Target, the multiple antibiotic resistance protein MarR from a Burkholderiaceae bacterium: MTRHYDAYVAPTGLKNTQYSLLSHVVLLGPIKPSALAARMRLDASTLTRNLQPLVAQGWLTQGPGDDARSRLIEATEAGRAKRTEGQRAWKQAQLALNARLGSDRVAALHALIDDCMAQLDAADDDQGEVR

Starting binder, a 66-residue minibinder: SLIDEFLERLRGIEDVEDFIRLFKEAMRRMKRAGVSKREIKEFIVDARFNANDMAARMLERLERAQ

The site was mostly helical. Binder helices 2 and 3 lay against a hydrophobic stretch of the target running from L97 to L120, and helix 3 also reached target Y5, H24, L27 and W90. Charged target residues, including R39, R105 and D121, offered partners for salt bridges. Nothing here was measured: all structures and binding effects were computational predictions. Each trial was compared with the baseline, the best design up to that point.

The first trial was N52D, in helix 3. The asparagine packed against target Y5 and W90 and hydrogen-bonded to Q94, H110 and the backbone at Y5. For this variant, binding was predicted to be stronger than the starting design's, and it became the baseline. Aspartate kept the Y5 and H110 bonds and traded Q94 for W90. A carboxylate probably suited a pocket lined with hydrogen-bond donors.

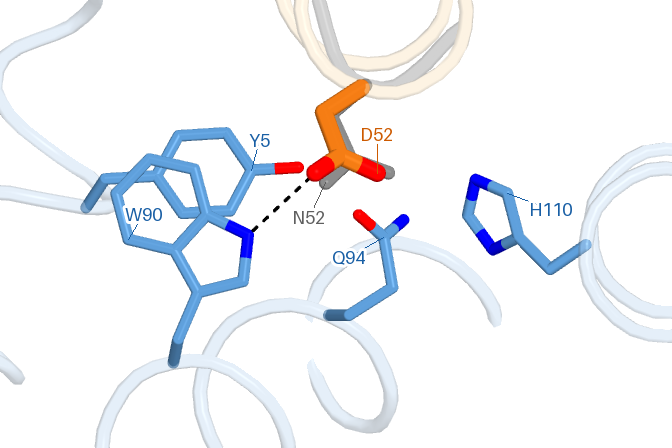
N52D among target Y5, W90, Q94 and H110, with the old side chain gray, the new one orange and target residues blue. Throughout, dashed lines are the polar contacts of just the one model drawn; a bond that most other predictions lack is treated as absent in the text.

Next came L7I/A56H. L7, in helix 1, grazed target R39, while A56, in helix 3, rested on target T2. Set against the baseline, the variant had inferior computed binding. I7 only brushed target R41, and H56 added contact with target Y5, but binder D46 and D52 lost their hydrogen bonds to target H24 and H110. The bulkier histidine may have nudged helix 3, though neither mutation was tested alone.

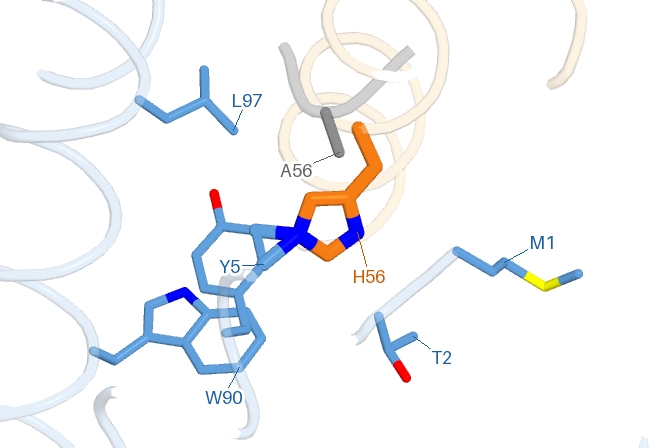
A56H beside target M1, T2, Y5, W90 and L97.

R48S shortened a helix 3 residue that packed on target I113 and formed a salt bridge with D114. The mutation tightened predicted binding and was kept. Serine still touched I113 but gave up the bridge. Elsewhere, binder E8 and E42 paired with target R41 and R39, and binder F49 regained contact with target Y19. The smaller side chain may have let the binder settle more favorably.

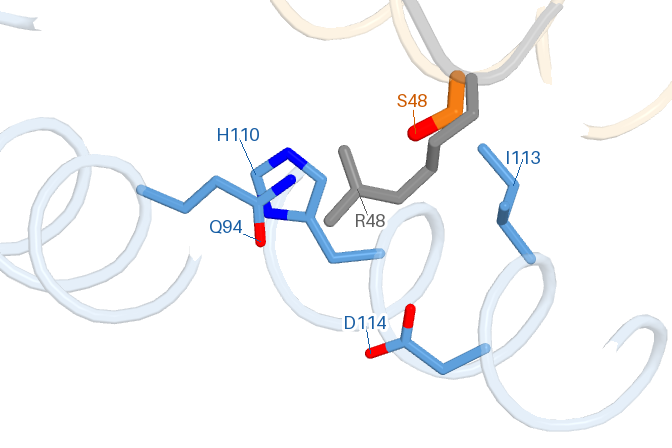
R48S with target Q94, H110, I113 and D114.

E17W replaced a helix 2 glutamate that lay against target R105 and formed a salt bridge with it. Binding was expected to be far weaker than the baseline's. Tryptophan still lay against the arginine but could not pair with its charge, which suggested that the acid mattered more than the contact surface.

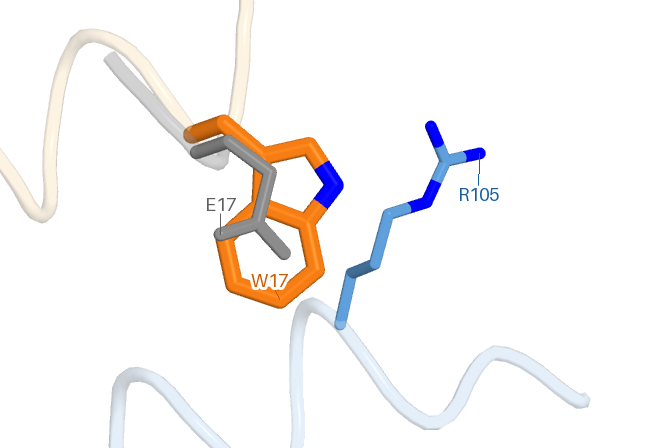
E17W next to target R105.

M27Q changed a helix 2 methionine that touched target C116. In the model, the variant's binding was indistinguishable from the baseline's, and it was not adopted. Glutamine made the same contact, so a polar side chain of similar length apparently served as well.

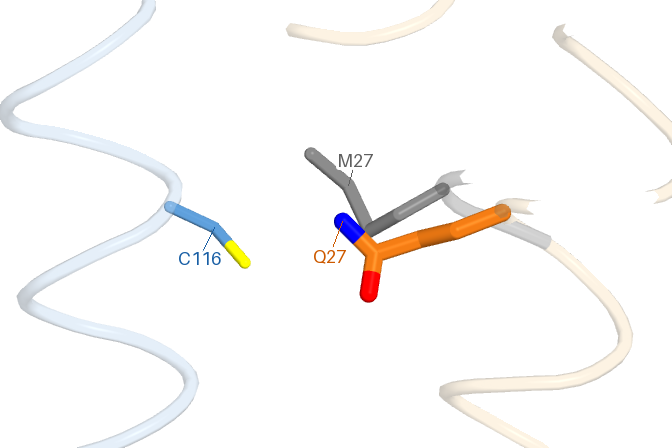
M27Q next to target C116.

E5R/K37R/D46P followed. E5, in helix 1, had no consistent contact. In helix 3, K37 lay on target L120 and A123, and D46 bonded to target H24 and R39. Together the mutations loosened predicted binding greatly, and the binder could no longer be placed reliably. Proline was the likeliest cause, since it disrupts a helix and would remove those polar bonds, but its effect was not isolated.

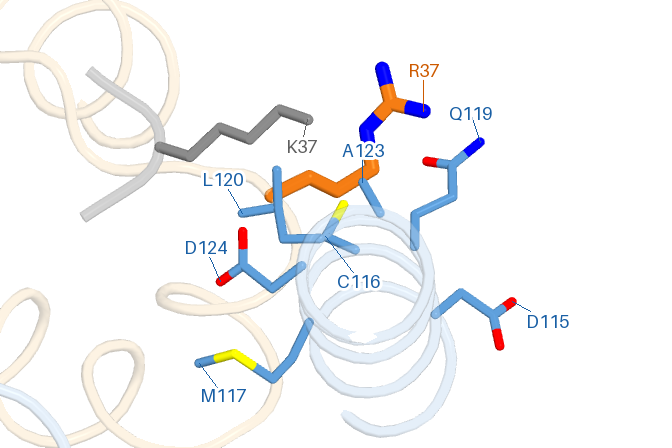
K37R, with the variant laid onto the earlier design's pose, near target C116, L120, A123 and D124.

E42D trimmed one methylene from a helix 3 glutamate that packed on target L28 and formed a salt bridge with R39. The variant was expected to bind far more weakly than the baseline. Aspartate kept the same partners, so the contacts did not explain the drop, although shorter reach may have played a part.

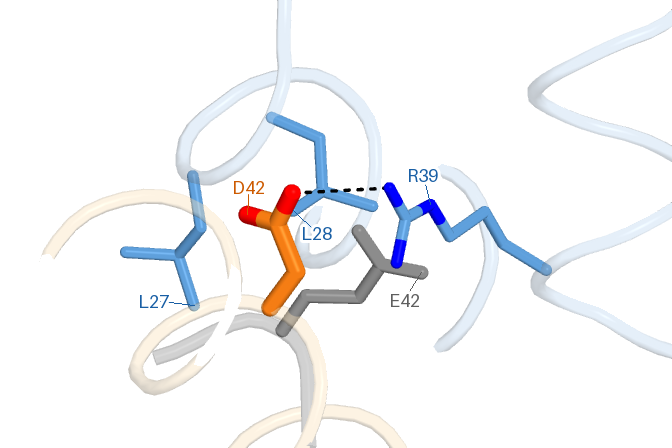
E42D with target L27, L28 and R39.

K41F altered a helix 3 lysine whose stem lay across target L27, M117 and L120 and whose tip paired with D121 and D124. Its modelled binding proved inferior to the baseline's. Phenylalanine retained the hydrophobic contacts and lost the salt bridges, suggesting that this spot benefited from a polar tip as well as a greasy stem.

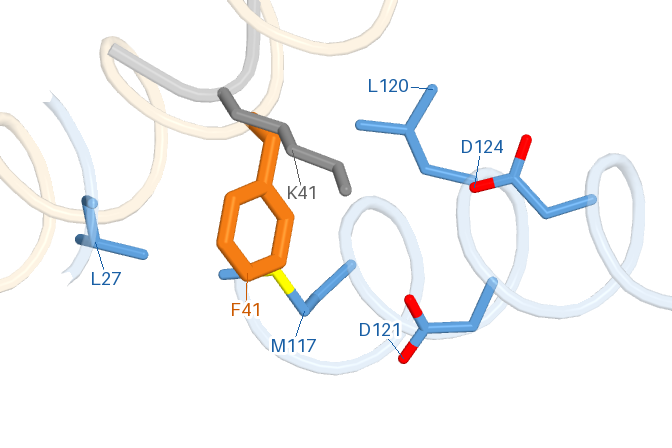
K41F among target L27, M117, L120, D121 and D124.

I44V removed a methyl group from a helix 3 residue nestled against target C116 and M117. This loosened predicted binding. Valine reached only M117, and probably filled the space less well in this background.

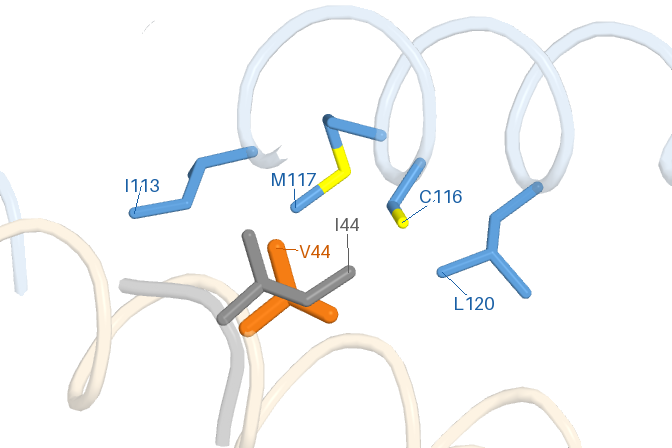
I44V facing target I113, C116, M117 and L120.

In V16R/I20Y/A47S, the helix 2 residues V16 and I20 had touched target R105 and V106, and L109, respectively. A47, in helix 3, had no regular partner. Binding was predicted to be much weaker than the baseline's, and no reliable binding mode emerged. Arginine facing target R105 could have been repelled, and tyrosine could have crowded L109, but the trial did not separate these effects.

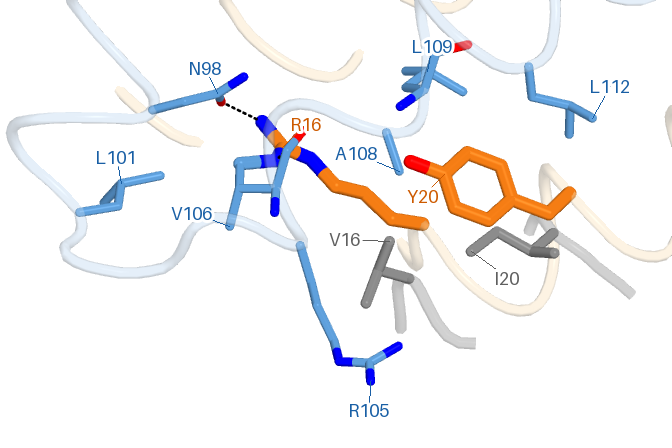
V16R and I20Y near target L101, R105, V106, L109 and L112.

R38L/F49Y/M54I fell entirely in helix 3. R38 hydrogen-bonded to the target backbone at L28 and G29, F49 sat among target Y19, S20, H24 and W90, and M54 skimmed target L109. Against the baseline, computed binding was far inferior. L38 and I54 made no lasting contact, and Y49 kept only S20 and H24. Both the lost backbone bonds and the lost aromatic packing may have contributed.

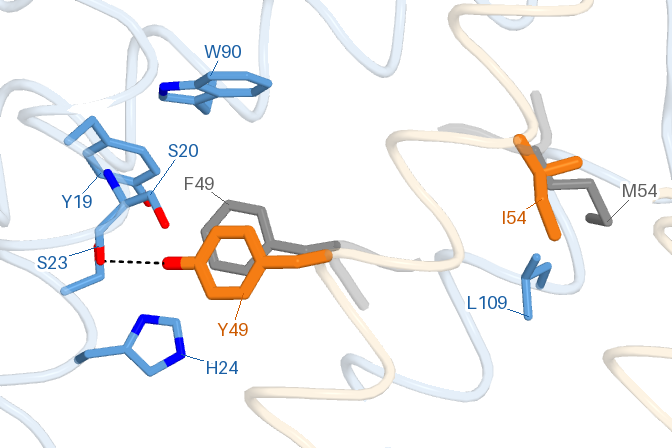
F49Y and M54I with target Y19, S20, H24, W90 and L109.

D52V/E60M changed the aspartate, which by then hydrogen-bonded to target W90, Q94 and H110, along with a helix 3 glutamate that just reached target M1. The pair sharply loosened predicted binding. M60 packed on M1, and V52 stayed against target Y5 and W90, but the side-chain hydrogen bonds were gone. Leaving that polar pocket unsatisfied was the likely cost.

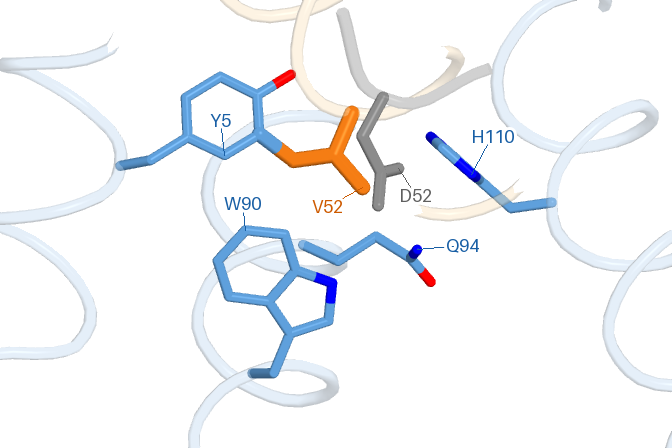
D52V among target Y5, W90, Q94 and H110.

The next trial was F19H/K41M/F49Y. F19, in helix 2, touched target L109, K41 spanned the patch from target L27 to D124, and F49 lay by target Y19 and W90. Binding was expected to be weaker than the baseline's. H19 still met L109, but M41 lost L27 and the salt bridges, and Y49 no longer held any contact. Tyrosine had now lost packing in both variants containing it, hinting that its hydroxyl fitted poorly.

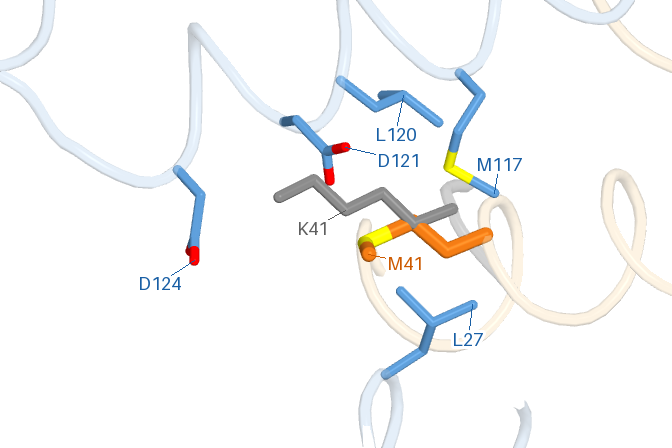
K41M among target L27, M117, L120, D121 and D124.

K24R/L62K changed a helix 2 lysine resting on target L112 and a leucine near the end of helix 3 resting on target L101. The variant showed superior modelled binding and became the baseline. R24 made the same contact as before, while K62 hydrogen-bonded to the target backbone at R100 and L101. Lysine suits the exposed carbonyls at a helix end, and this may have supplied the gain, though it was not tested alone.

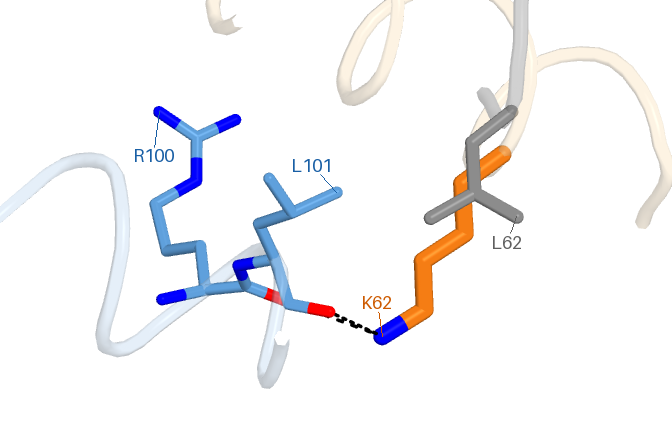
L62K beside target R100 and L101.

I3F/I44V combined a change at I3, a helix 1 residue with no persistent contact, with another at the isoleucine facing target C116 and M117. The mutations preserved predicted binding and were not kept. F3 packed on target R39, and this time V44 touched both C116 and M117. The new contact or the changed background may have offset valine's earlier cost.

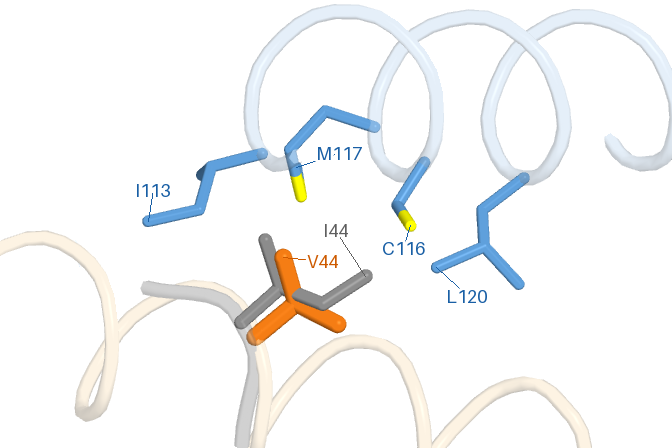
I44V facing target I113, C116, M117 and L120.

R11W replaced a helix 1 arginine that sat near the like charge of target R41. Binding was predicted to be on par with the baseline's, which stayed in place. Tryptophan found no stable contact, and the repulsion it removed had apparently cost little.

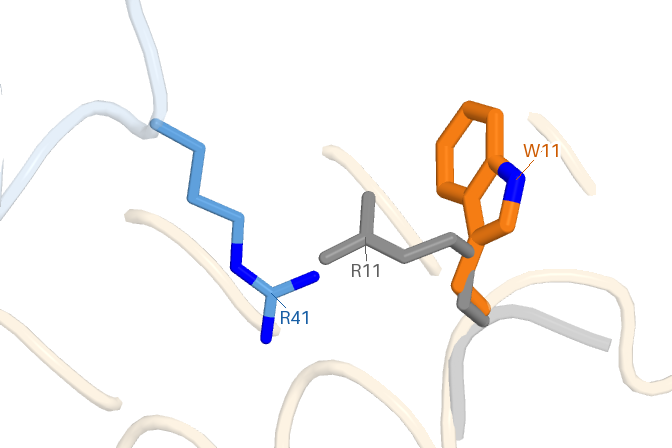
R11W near target R41.

E42W/I44L/D46Q changed the middle of helix 3. E42 touched target L27 and L28 and paired with R39, I44 met target C116 and M117, and D46 hydrogen-bonded to target H24. Computed binding was indistinguishable from the baseline's, so the variant was dropped. W42 packed on target H24, L28 and R39 and took up a bond to H24, which Q46 scarcely reached. L44 added target I113, and binder E39 paired with target R39. Gains and losses seemed to cancel, including some lost packing by binder F49 and D52.

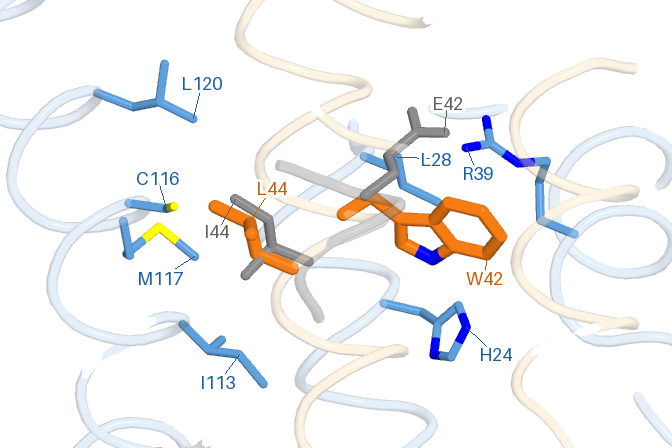
E42W and I44L with target H24, L28, R39, I113, C116 and M117.

In E17D/D46T/M58N, the original residues were the salt-bridge partner of target R105, the hydrogen-bond partner of target H24, and a helix 3 methionine lying on target L101 and V106. The mutations tightened predicted binding and were kept. D17 and T46 preserved their polar bonds, while N58 only grazed L101. Binder V45 gained contact with target H24, and binder K41 gave up its bridge to target D121, packing on L28 and bonding to the backbone of L27. Helix 3 may have seated better, but no single mutation could be credited.

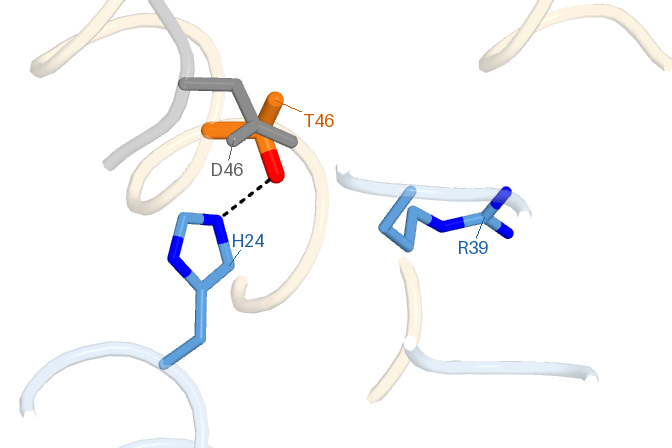
D46T with target H24 and R39.

That variant was the best overall, with a confidently modelled interface and far better predicted binding than the start. It carried E17D/K24R/D46T/R48S/N52D/M58N/L62K.

Final binder: SLIDEFLERLRGIEDVDDFIRLFREAMRRMKRAGVSKREIKEFIVTASFNADDMAARNLERKERAQ

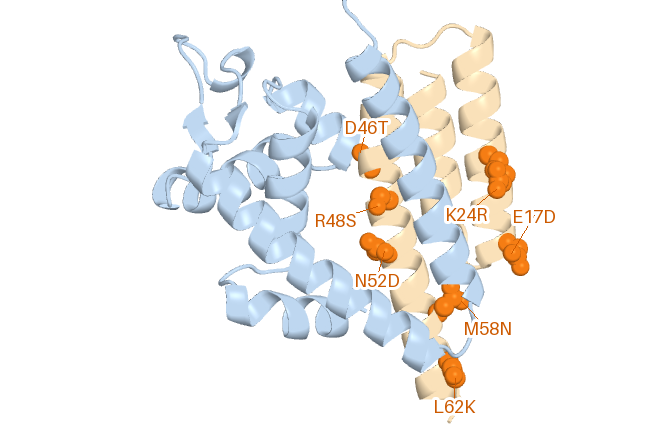
The final complex, with the target pale blue, the binder pale orange and side chains that differ from the start as orange spheres.

For this target, the predictions favored hydrophobic packing surrounded by well-placed polar groups. Binder V16, I20, F23 and I44 covered the target from V106 to M117, and F49 sat against target Y19 and W90. Aspartate suited position 52, facing target W90, Q94 and H110, as did an acid at 17, facing target R105. Lysine was preferred at 41, even though its polar partner changed, and serine was preferred to arginine at 48. Glutamate beat aspartate at 42, where tryptophan was tolerated in combination. Threonine at 46 and lysine at 62 provided hydrogen bonds, though both arrived with other mutations. Positions 11 and 27 accepted the substitutions tried.

The predictions argued against tryptophan at 17, phenylalanine at 41 and, on its own, valine at 44. With less certainty, because they appeared only in combinations, they also disfavored proline at 46, tyrosine at 49, valine at 52, and large residues at 16, 20 and 56.